# Antibody substitutions against an archaeal UPF0033 protein

The starting design is an antibody Fv that sits mainly on a helical face of a UPF0033 domain-containing protein from Archaea. Nothing here is measured: the structures are models, and every verdict on binding comes from a computed assessment of the interface.

Target sequence, possibly a single domain: MKKVSEEVVQRLDLKGEVCPVPVMRVRDKLKEMAPGEILEVICDCPPSKRNIQRLAEREGHEVVGLLEEGAVFKMYIKKK

Starting Fv: VH: EVQLQQSGPELVQPGASVKISCKTSGYTFTSSSIHWVKQSHGKSLEWIGGINPNSGEASYKQSFKDKATLTVDKSSSTAYMELNSLTSEDSAVYYCATGYFAYWGQGTLVTVSA VL: DILLTQSPAILSVSPGERVSFSCRASQSILYNLHWFQQRINGSPRLLIEYALMPASGIPSRFSGSGSGTDFTLTINSVESEDIADYYCQQDLDDPFTFGSGTKLEIK

Folding the sequences together gives this model.
């Protein structure tokens, strides 16, 4: 039986959190992750979207996906 | 490691132009915008503008809109800023930065002599 | 443009003392306030992001506090290597703006 490579996805549900908690939680979670792992961030605070994107860039990580539905967004950040 | 290496100091005459380079390494060039900052002697830091390295689209602080031109060369992972019509007011150290100011170049001194 | 006012212009302290730097914004910038250190002949170095969060590799003696319009950078026990200029910067609105800076001197 052939082993399948699995991309590690870790999840952080931040719905209901207010600034600056989402950026703080994302930064802390990324610190404990291994390079190459992907973090799924779920959040419903519109200002946090831009701030989390900038945090990821500032810390040397990559935003690899963003899905939006109403006020809720899901952001996918690859730990570099 | 992320590195931004800027071109060396420039001594120029009033009315001339100068083009400063900012060669990047240690990260994916297209993953973060490049920003430029002016620091005059004895004065604070002043944002000039930023450029999206994918699209080549730039935005500028209004006071620099007719002074500075930002460009990129993806093939060399290098950003450029050209300053035109230089006056003594333009004498300063100019920095490039990426990662929303988490990583800075070493600065380029521009001196506009009378 | 959002004006960032730093005070005082110069702080002079002895090694081991606690020091605080003030930054006030002309309008609320929420938590979108970052702190930088610039040593003589050096480039700016990110110390604190989003008012509260020390950047990677920053010594634990550095901390940030505040929100809205009033922000503080604190060094809880100053070391001689902390001789530098300190700047606050906001990125809530374009154009990005920096404060005028506070010079830290060690007597």
């Amino acid at each position: 039986m052939k082993k399948v490579s699995e991309e590690v996805v870790q999840r952080l549900d931040l719905k209901g959190e207010v600034c600056p908690v989402p950026v703080m939680r994302v930064r802390d979670k990324l610190k404990e992750m291994a390079p190459g792992e992907i973090l799924e961030v779920i959040c419903d605070c519109p200002p946090s979207k831009r701030n989390i994107q900038r945090l990821a860039e500032r810390e040397g990580h990559e935003v690899v996906g963003l899905l939006e539905e109403g006020a809720v967004f899901k952001m996918y950040i690859k730990k570099k | 490691e992320v590195q931004l290496q800027q071109s060396g100091p420039e001594l120029v005459q009033p009315g001339a132009s100068v083009k400063i380079s900012c060669k990047t390494s240690g990260y994916t060039f297209t993953s973060s915008s490049i920003h430029w900052v002016k620091q005059s002697h004895g004065k604070s830091l002043e944002w000039i503008g930023g450029i999206n390295p994918n699209s080549g689209e730039a935005s500028y602080k209004q006071s620099f809109k007719d002074k500075a031109t930002l460009t990129v060369d993806k093939s060399s992972s290098t950003a450029y800023m050209e300053l035109n019509s230089l006056t003594s007011e333009d004498s300063a150290v100019y920095y490039c930065a990426t990662g929303y100011f988490a990583y800075w170049g070493q600065g380029t001194l521009v001196t506009v002599s009378a | 443009d959002i004006l960032l006012t730093q005070s005082p212009a110069i702080l002079s302290v002895s090694p081991g003392e606690r020091v605080s730097f003030s930054c006030r914004a002309s309008q609320s910038i929420l938590y979108n306030l970052h702190w930088f250190q610039q040593r003589i002949n050096g480039s700016p170095r990110l110390l604190i992001e989003y008012a509260l969060m020390p950047a990677s590799g920053i010594p634990s003696r550095f901390s940030g506090s505040g929100s809205g319009t009033d922000f503080t950078l604190t060094i809880n026990s100053v070391e001689s290597e902390d001789i530098a200029d300190y700047y606050c910067q906001q990125d809530l609105d374009d154009p990005f703006t920096f404060g005028s800076g506070t010079k830290l001197e060690i007597k």

Antibody residues are labelled HC (heavy chain) or LC (light chain) and numbered sequentially along each chain. Residues without either label belong to the target.

The light chain makes most of the contacts. LC Asp91 forms salt bridges with target Arg54 and Arg58, and LC Glu49 with Arg27 and Arg58. LC Tyr31, Tyr50 and Met53 cover a largely nonpolar stretch of the target comprising Cys19, Pro20, Val23 and Met24. The heavy chain meets Arg54, Glu57 and Arg58.

Each candidate is built on the incumbent, the best design so far, and compared with it.

## Contacts across both chains

One candidate combines HC Ser33 to Asn in CDR-H1 with LC Asn32 to Val in CDR-L1. The serine grazes target Glu57, while the asparagine hydrogen-bonds to Asn51. The pair ranks far lower, and the model cannot place it reliably. Valine's side chain cannot hydrogen-bond, which may matter, but either substitution could be responsible.

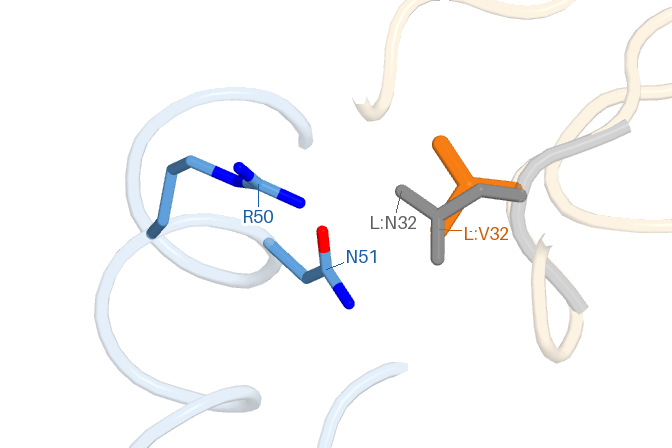
LC Asn32 to Val, overlaid on the earlier pose near target Arg50 and Asn51, with the old side chain gray, the new one orange and the target blue. These views use one predicted model apiece and draw its polar contacts as dashes; some don't hold up in repeat predictions, and the text doesn't count them.

Next come LC Met53 to Asp in CDR-L2 and LC Phe96 to Ser in CDR-L3. The methionine rests against target Val23, Met24 and Arg27, and the phenylalanine against Arg54. This is computed to be strongly unfavorable, with no dependable pose. Both substitutions trade hydrophobic bulk for a small polar group, so lost packing is a plausible cause.

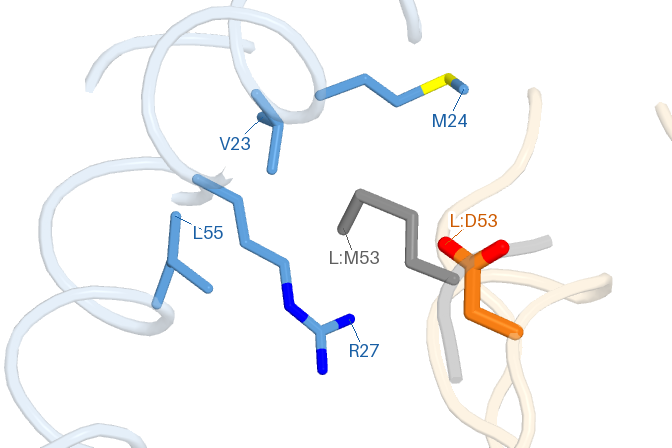
LC Met53 to Asp, with target Val23, Met24, Arg27 and Leu55.

In CDR-H3, HC Tyr100 to Phe is paired with HC Tyr103 to Glu. HC Tyr100 lies against target Arg54 and Glu57 and hydrogen-bonds through its backbone to Arg58; HC Tyr103 only brushes Arg58 and Gly60. The candidate ranks lower. The Fv shifts, putting the phenylalanine against Arg27, Leu55 and Glu59 and leaving the glutamate without a lasting partner. Arg58 loses its packing with HC Ala102, LC Leu46 and LC Glu49, which may outweigh the new contacts.

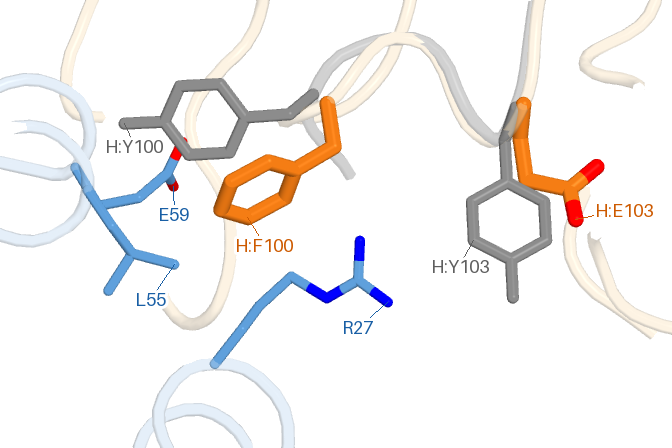
HC Tyr100 to Phe and HC Tyr103 to Glu, with the old binder overlaid on the new pose near target Arg27, Leu55 and Glu59.

## The CDR-L3 aspartate and other light-chain contacts

LC Ala55 to Ile and LC Asp91 to Ser are tried together. The alanine, in CDR-L2, hardly reaches target Arg27, whereas the aspartate has its salt bridges to Arg54 and Arg58 and a backbone hydrogen bond to Arg54. The combination is predicted to diminish binding sharply, and no clear pose emerges. Removing an acid from between these arginines is the obvious suspect, though the larger isoleucine could contribute.

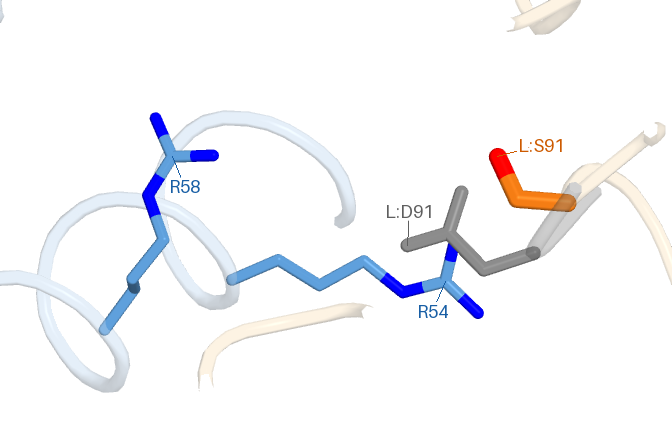
LC Asp91 to Ser, with target Arg54 and Arg58.

Another candidate takes the same arginine partner, LC Asp91, to Glu, along with LC Tyr31 to Leu. That CDR-L1 tyrosine covers target Cys19 and Pro20. The result ranks far lower, and its placement is uncertain. Glutamate keeps the charge, so either its extra length fits poorly, the tyrosine ring is needed, or both.

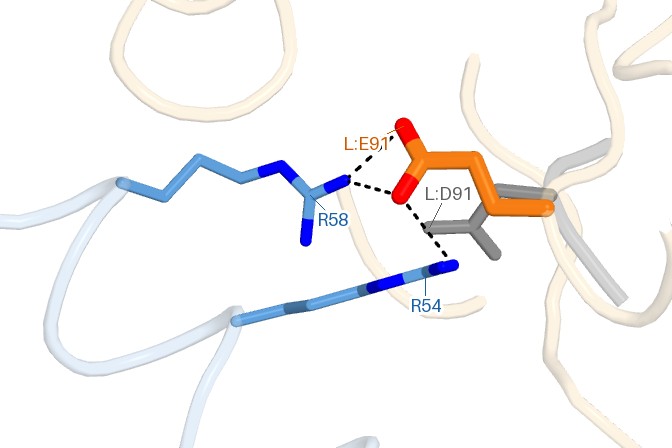
LC Asp91 to Glu, with target Arg54 and Arg58.

## CDR-H1 and CDR-H3 at the end of the target helix

HC Ser32 to Lys accompanies HC Tyr100 to Leu. The serine hydrogen-bonds to target Glu57, and the tyrosine contacts Arg54, Glu57 and Arg58. Predicted binding falls steeply, leaving no trustworthy pose. Lysine could in principle pair with Glu57, but it may be too long for this spot, and its effect cannot be separated from the leucine's.

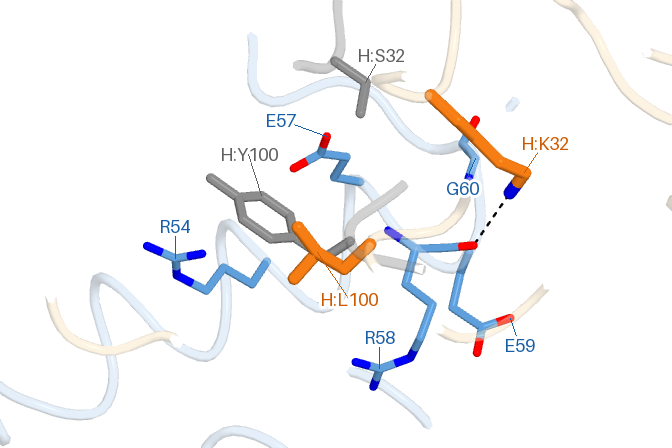
HC Ser32 to Lys and HC Tyr100 to Leu, with target Arg54, Glu57, Arg58, Glu59 and Gly60.

HC Tyr100 to Ile, on its own, replaces the ring lying against target Arg54 and Glu57 with a branched aliphatic group. It ranks about level with the incumbent and is not kept. In a shifted pose, the isoleucine meets Arg27 and Arg58. New backbone hydrogen bonds, from HC Ser33 to Glu59 and HC Gly99 to Arg58, may offset the packing lost around Arg58.

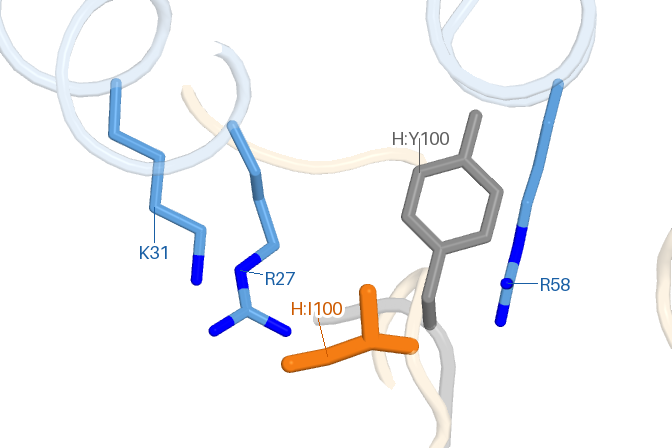
HC Tyr100 to Ile, with the old binder overlaid on the new pose near target Arg27, Lys31 and Arg58.

Within CDR-H1, HC Ser31 to Asp joins HC Ser32 to Thr. The first serine skims target Glu57 and the second hydrogen-bonds to it. The prediction is essentially unchanged, so the incumbent stays. The aspartate remains peripheral, and the threonine leans on Glu57 without the hydrogen bond. HC Tyr100 now bonds to Glu57 but loses its backbone bond to Arg58, so the exchanges seem to cancel.

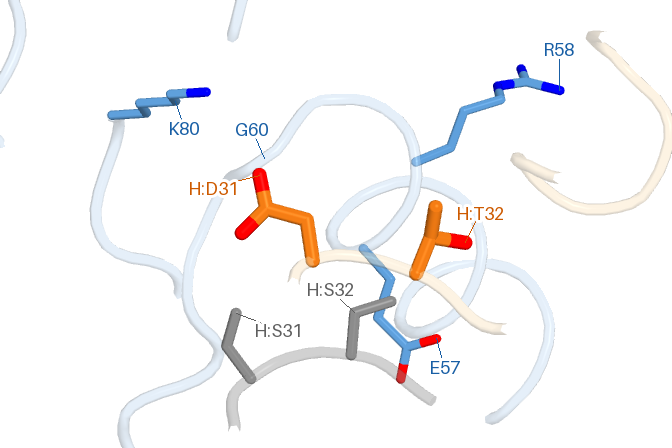
HC Ser31 to Asp and HC Ser32 to Thr, with target Glu57, Arg58, Gly60 and Lys80.

HC Ser32 to Ile also replaces that Glu57 partner, this time alongside HC Gly99 to Ser, at a CDR-H3 position only just touching target Glu57 and Arg58. The candidate ranks about the same and is set aside. The Fv repositions, with the isoleucine against Lys31 and the new serine hydrogen-bonded to Glu59. HC Tyr100 gives up its original contacts for Arg27, apparently an even trade.

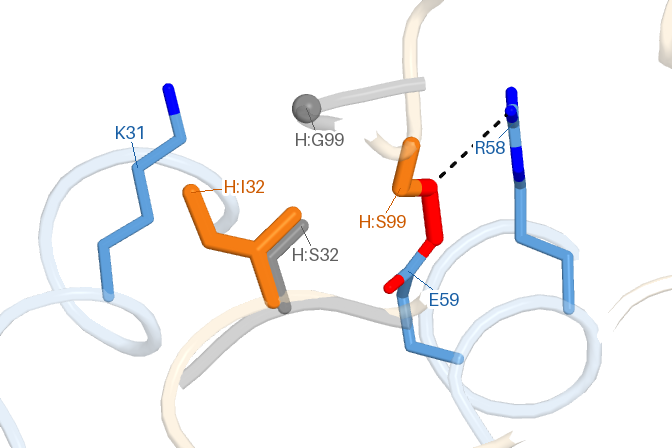
HC Ser32 to Ile and HC Gly99 to Ser, with the old binder overlaid on the new pose near target Lys31, Arg58 and Glu59.

HC Ser33 to Thr adds a methyl group to a residue in marginal contact with target Glu57. This is computed to be favorable, and it becomes the incumbent. The threonine makes a backbone hydrogen bond to Glu57, and HC Ser32 now lies against that glutamate too. HC Tyr100 gains a hydrogen bond to Arg54 and packing on Arg58. Threonine's branching may settle the loop, enough to outweigh Arg58 losing its salt bridge with LC Asp91 and its packing with HC Ala102.

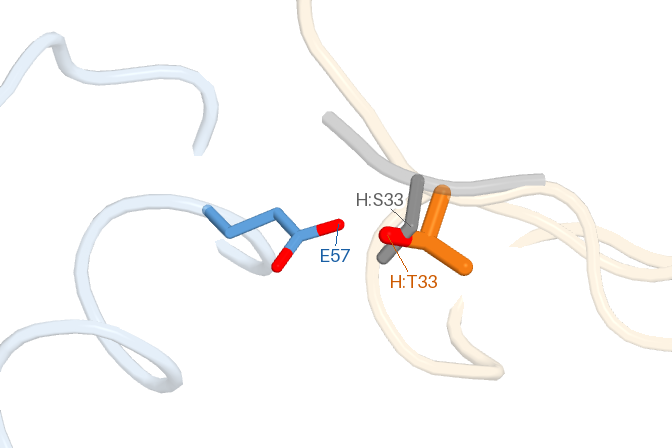
HC Ser33 to Thr, with target Glu57.

## CDR-L2 beside Met24 and Arg27

With HC Thr33 in place, LC Met53 to His alters the side chain spanning target Val23, Met24 and Arg27. The candidate ranks lower. Histidine retains only Met24, the pose moves, and HC Ser32 and HC Thr33 lose their hydrogen bonds to Glu57. A flexible, nonpolar chain probably follows this surface better than a polar ring, which also fits the earlier aspartate result.

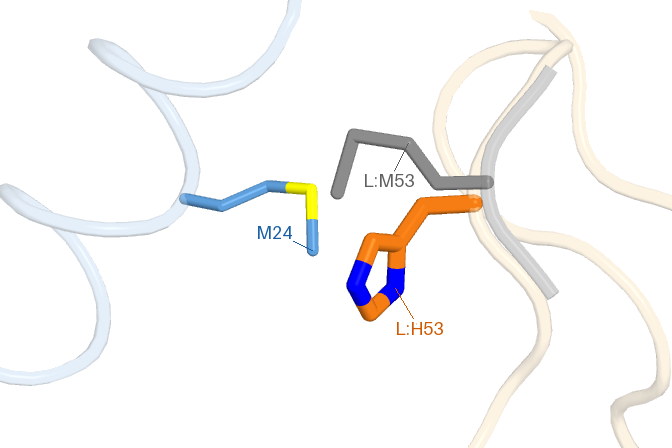
LC Met53 to His, with the old binder overlaid on the new pose near target Met24.

Next door, LC Pro54 to Ser changes a residue whose backbone hydrogen-bonds to target Arg27. The ranking hardly moves, and proline is retained. Serine makes the same bond, as one might expect of a contact that does not use the side chain.

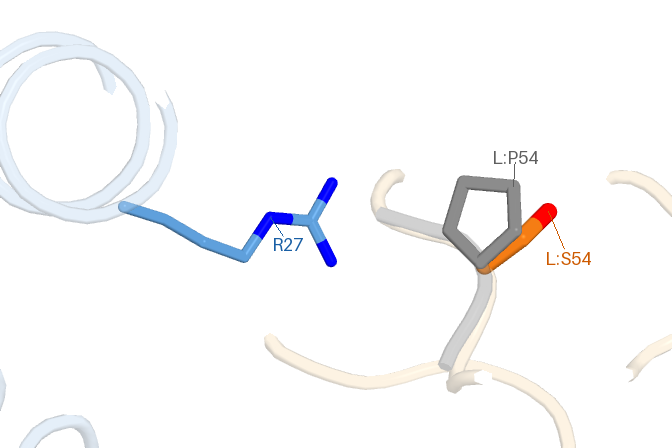
LC Pro54 to Ser, with target Arg27.

## The CDR-H3 and light-chain surfaces around Arg54 and Arg58

HC Gly99 to Phe is combined with HC Tyr100 to Ile. The glycine scarcely contacts target Glu57 and Arg58. The tyrosine lies against Arg54, Glu57 and Arg58, with a hydrogen bond to Arg54 and a backbone bond to Arg58. Together they are predicted to boost binding, and both enter the incumbent. The phenylalanine covers Arg58 and Gly60, while the isoleucine keeps the tyrosine's packing and backbone bond. LC His34 also gains a hydrogen bond to Arg58. Long charged side chains have nonpolar stems, and covering these more fully may explain the gain.

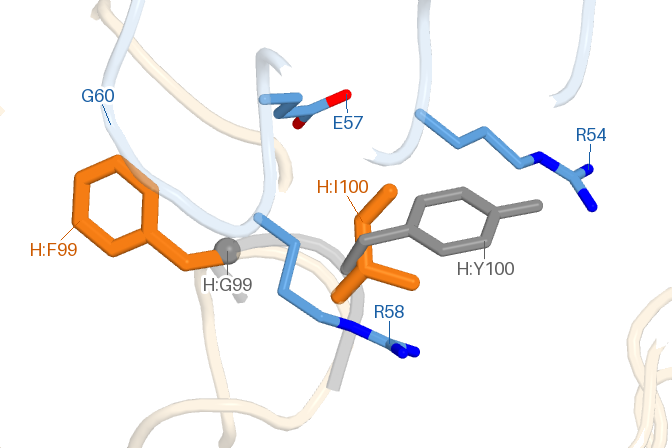
HC Gly99 to Phe and HC Tyr100 to Ile, with target Arg54, Glu57, Arg58 and Gly60.

LC Tyr50 to Arg, in CDR-L2, replaces a ring that sits against target Val23 and Asn51 and hydrogen-bonds to the Asn51 backbone. It ranks far below the incumbent, and the model finds no convincing pose. Arginine probably fits the hydrophobic contact poorly, and it brings positive charge close to Arg54.

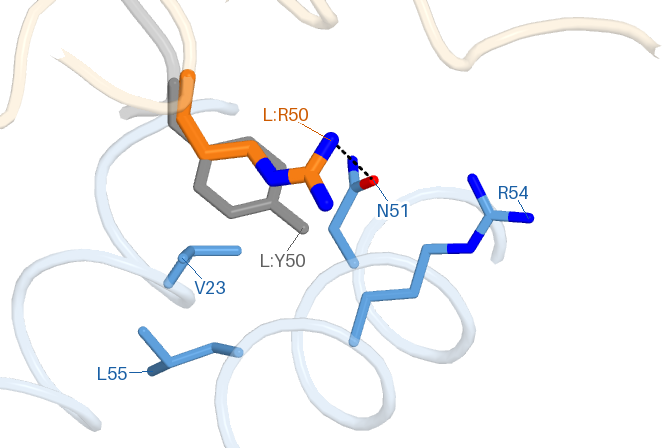
LC Tyr50 to Arg, with target Val23, Asn51, Arg54 and Leu55.

LC Asp91 to Gln changes the residue holding target Arg54 by a salt bridge and a backbone hydrogen bond. The substitution is computed to be highly unfavorable, with no reliable placement. It is the sole change, so this position clearly matters to the prediction. Taken with the paired serine and glutamate candidates, it suggests that a short side chain and a negative charge are both needed.

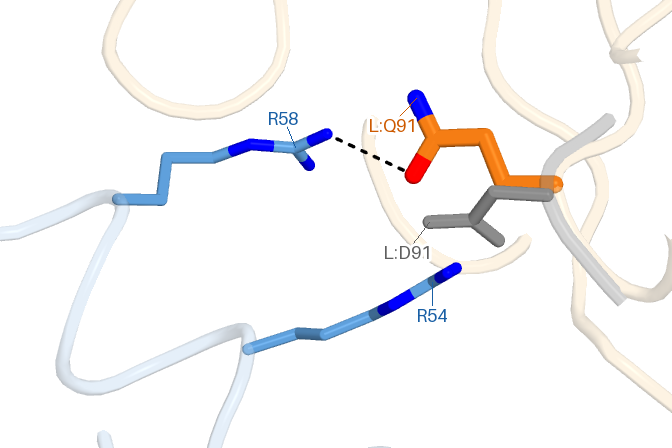
LC Asp91 to Gln, with target Arg54 and Arg58.

HC Ile100 to Tyr restores the original residue while keeping HC Phe99. The isoleucine contacts target Arg54, Glu57 and Arg58. The reversion ranks lower. Tyrosine keeps the backbone bond to Arg58 but does not pack against it, HC Phe99 leaves Gly60, and the LC His34 bond disappears, although LC Asp91 regains its Arg58 salt bridge. Neighboring rings may crowd each other. That would explain why isoleucine helps here but made no difference in the starting design.

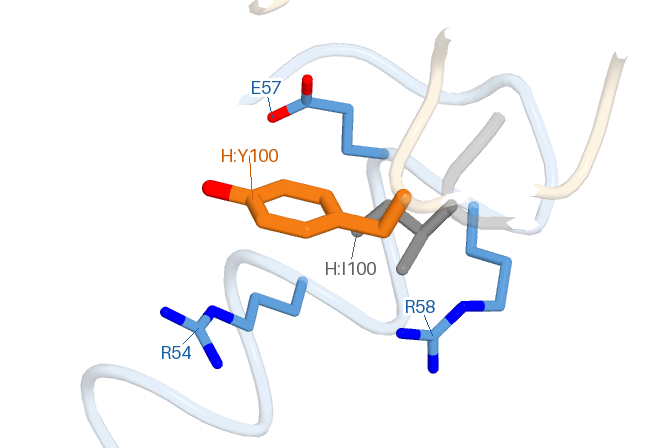
HC Ile100 to Tyr, with target Arg54, Glu57 and Arg58.

HC Ala102 to Arg lengthens a CDR-H3 residue that by now makes only glancing contact with target Arg58. This candidate ranks higher and is adopted. The new arginine lies along Arg58, hydrogen-bonds to its backbone and forms a salt bridge with Glu59. Reaching that acid probably offsets the nearby like charge, as well as the loss of HC Ile100 packing on Arg54 and of the LC His34 bond.

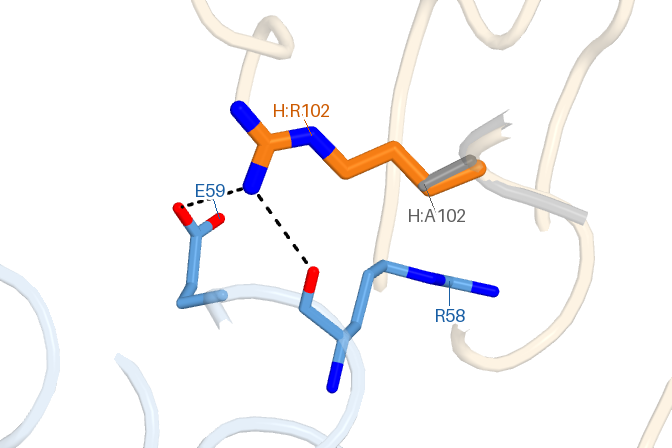
HC Ala102 to Arg, with target Arg58 and Glu59.

## The whole interface

The best design carries HC Ser33 to Thr, Gly99 to Phe, Tyr100 to Ile and Ala102 to Arg, with the light chain unchanged. It ranks far higher than the starting design, and its interface is modelled with confidence.

Final Fv: VH: EVQLQQSGPELVQPGASVKISCKTSGYTFTSSTIHWVKQSHGKSLEWIGGINPNSGEASYKQSFKDKATLTVDKSSSTAYMELNSLTSEDSAVYYCATFIFRYWGQGTLVTVSA VL: DILLTQSPAILSVSPGERVSFSCRASQSILYNLHWFQQRINGSPRLLIEYALMPASGIPSRFSGSGSGTDFTLTINSVESEDIADYYCQQDLDDPFTFGSGTKLEIK

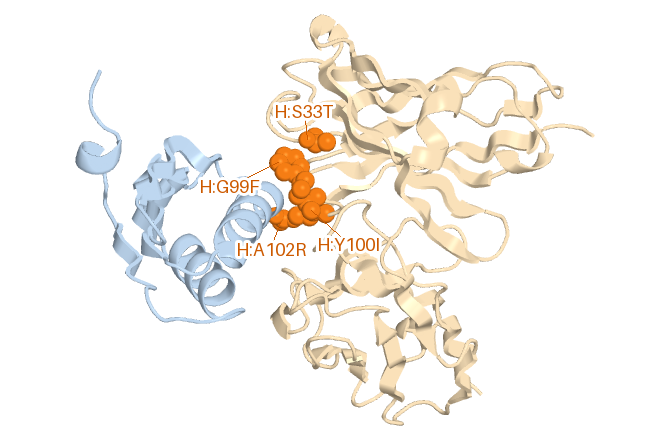
The final complex, with the target pale blue, the binder pale orange and side chains that differ from the start as orange spheres.

On the light chain, the predictions favor a short acid at LC 91 for target Arg54, tyrosine at LC 50 over Val23 and Asn51, and flexible, nonpolar methionine at LC 53 against Met24 and Arg27. LC Glu49 pairs with Arg27 and Arg58, though it was never varied. LC Tyr31, Asn32 and Phe96 seem worth keeping, but they were changed only in pairs. LC 54 works through its backbone and tolerates serine.

On the heavy chain, they favor enclosing the end of the target helix: small hydroxyl residues at HC 32 and 33 beside Glu57, an aromatic at HC 99 with a branched aliphatic at HC 100 around Arg58, and arginine at HC 102 reaching Glu59.

They argue against neutralizing LC Asp91, placing positive charge at LC 50, making LC 53 polar, or putting tyrosine beside HC Phe99. New contacts that come with a shifted pose also deserve caution, since none of those candidates ranks higher than its incumbent.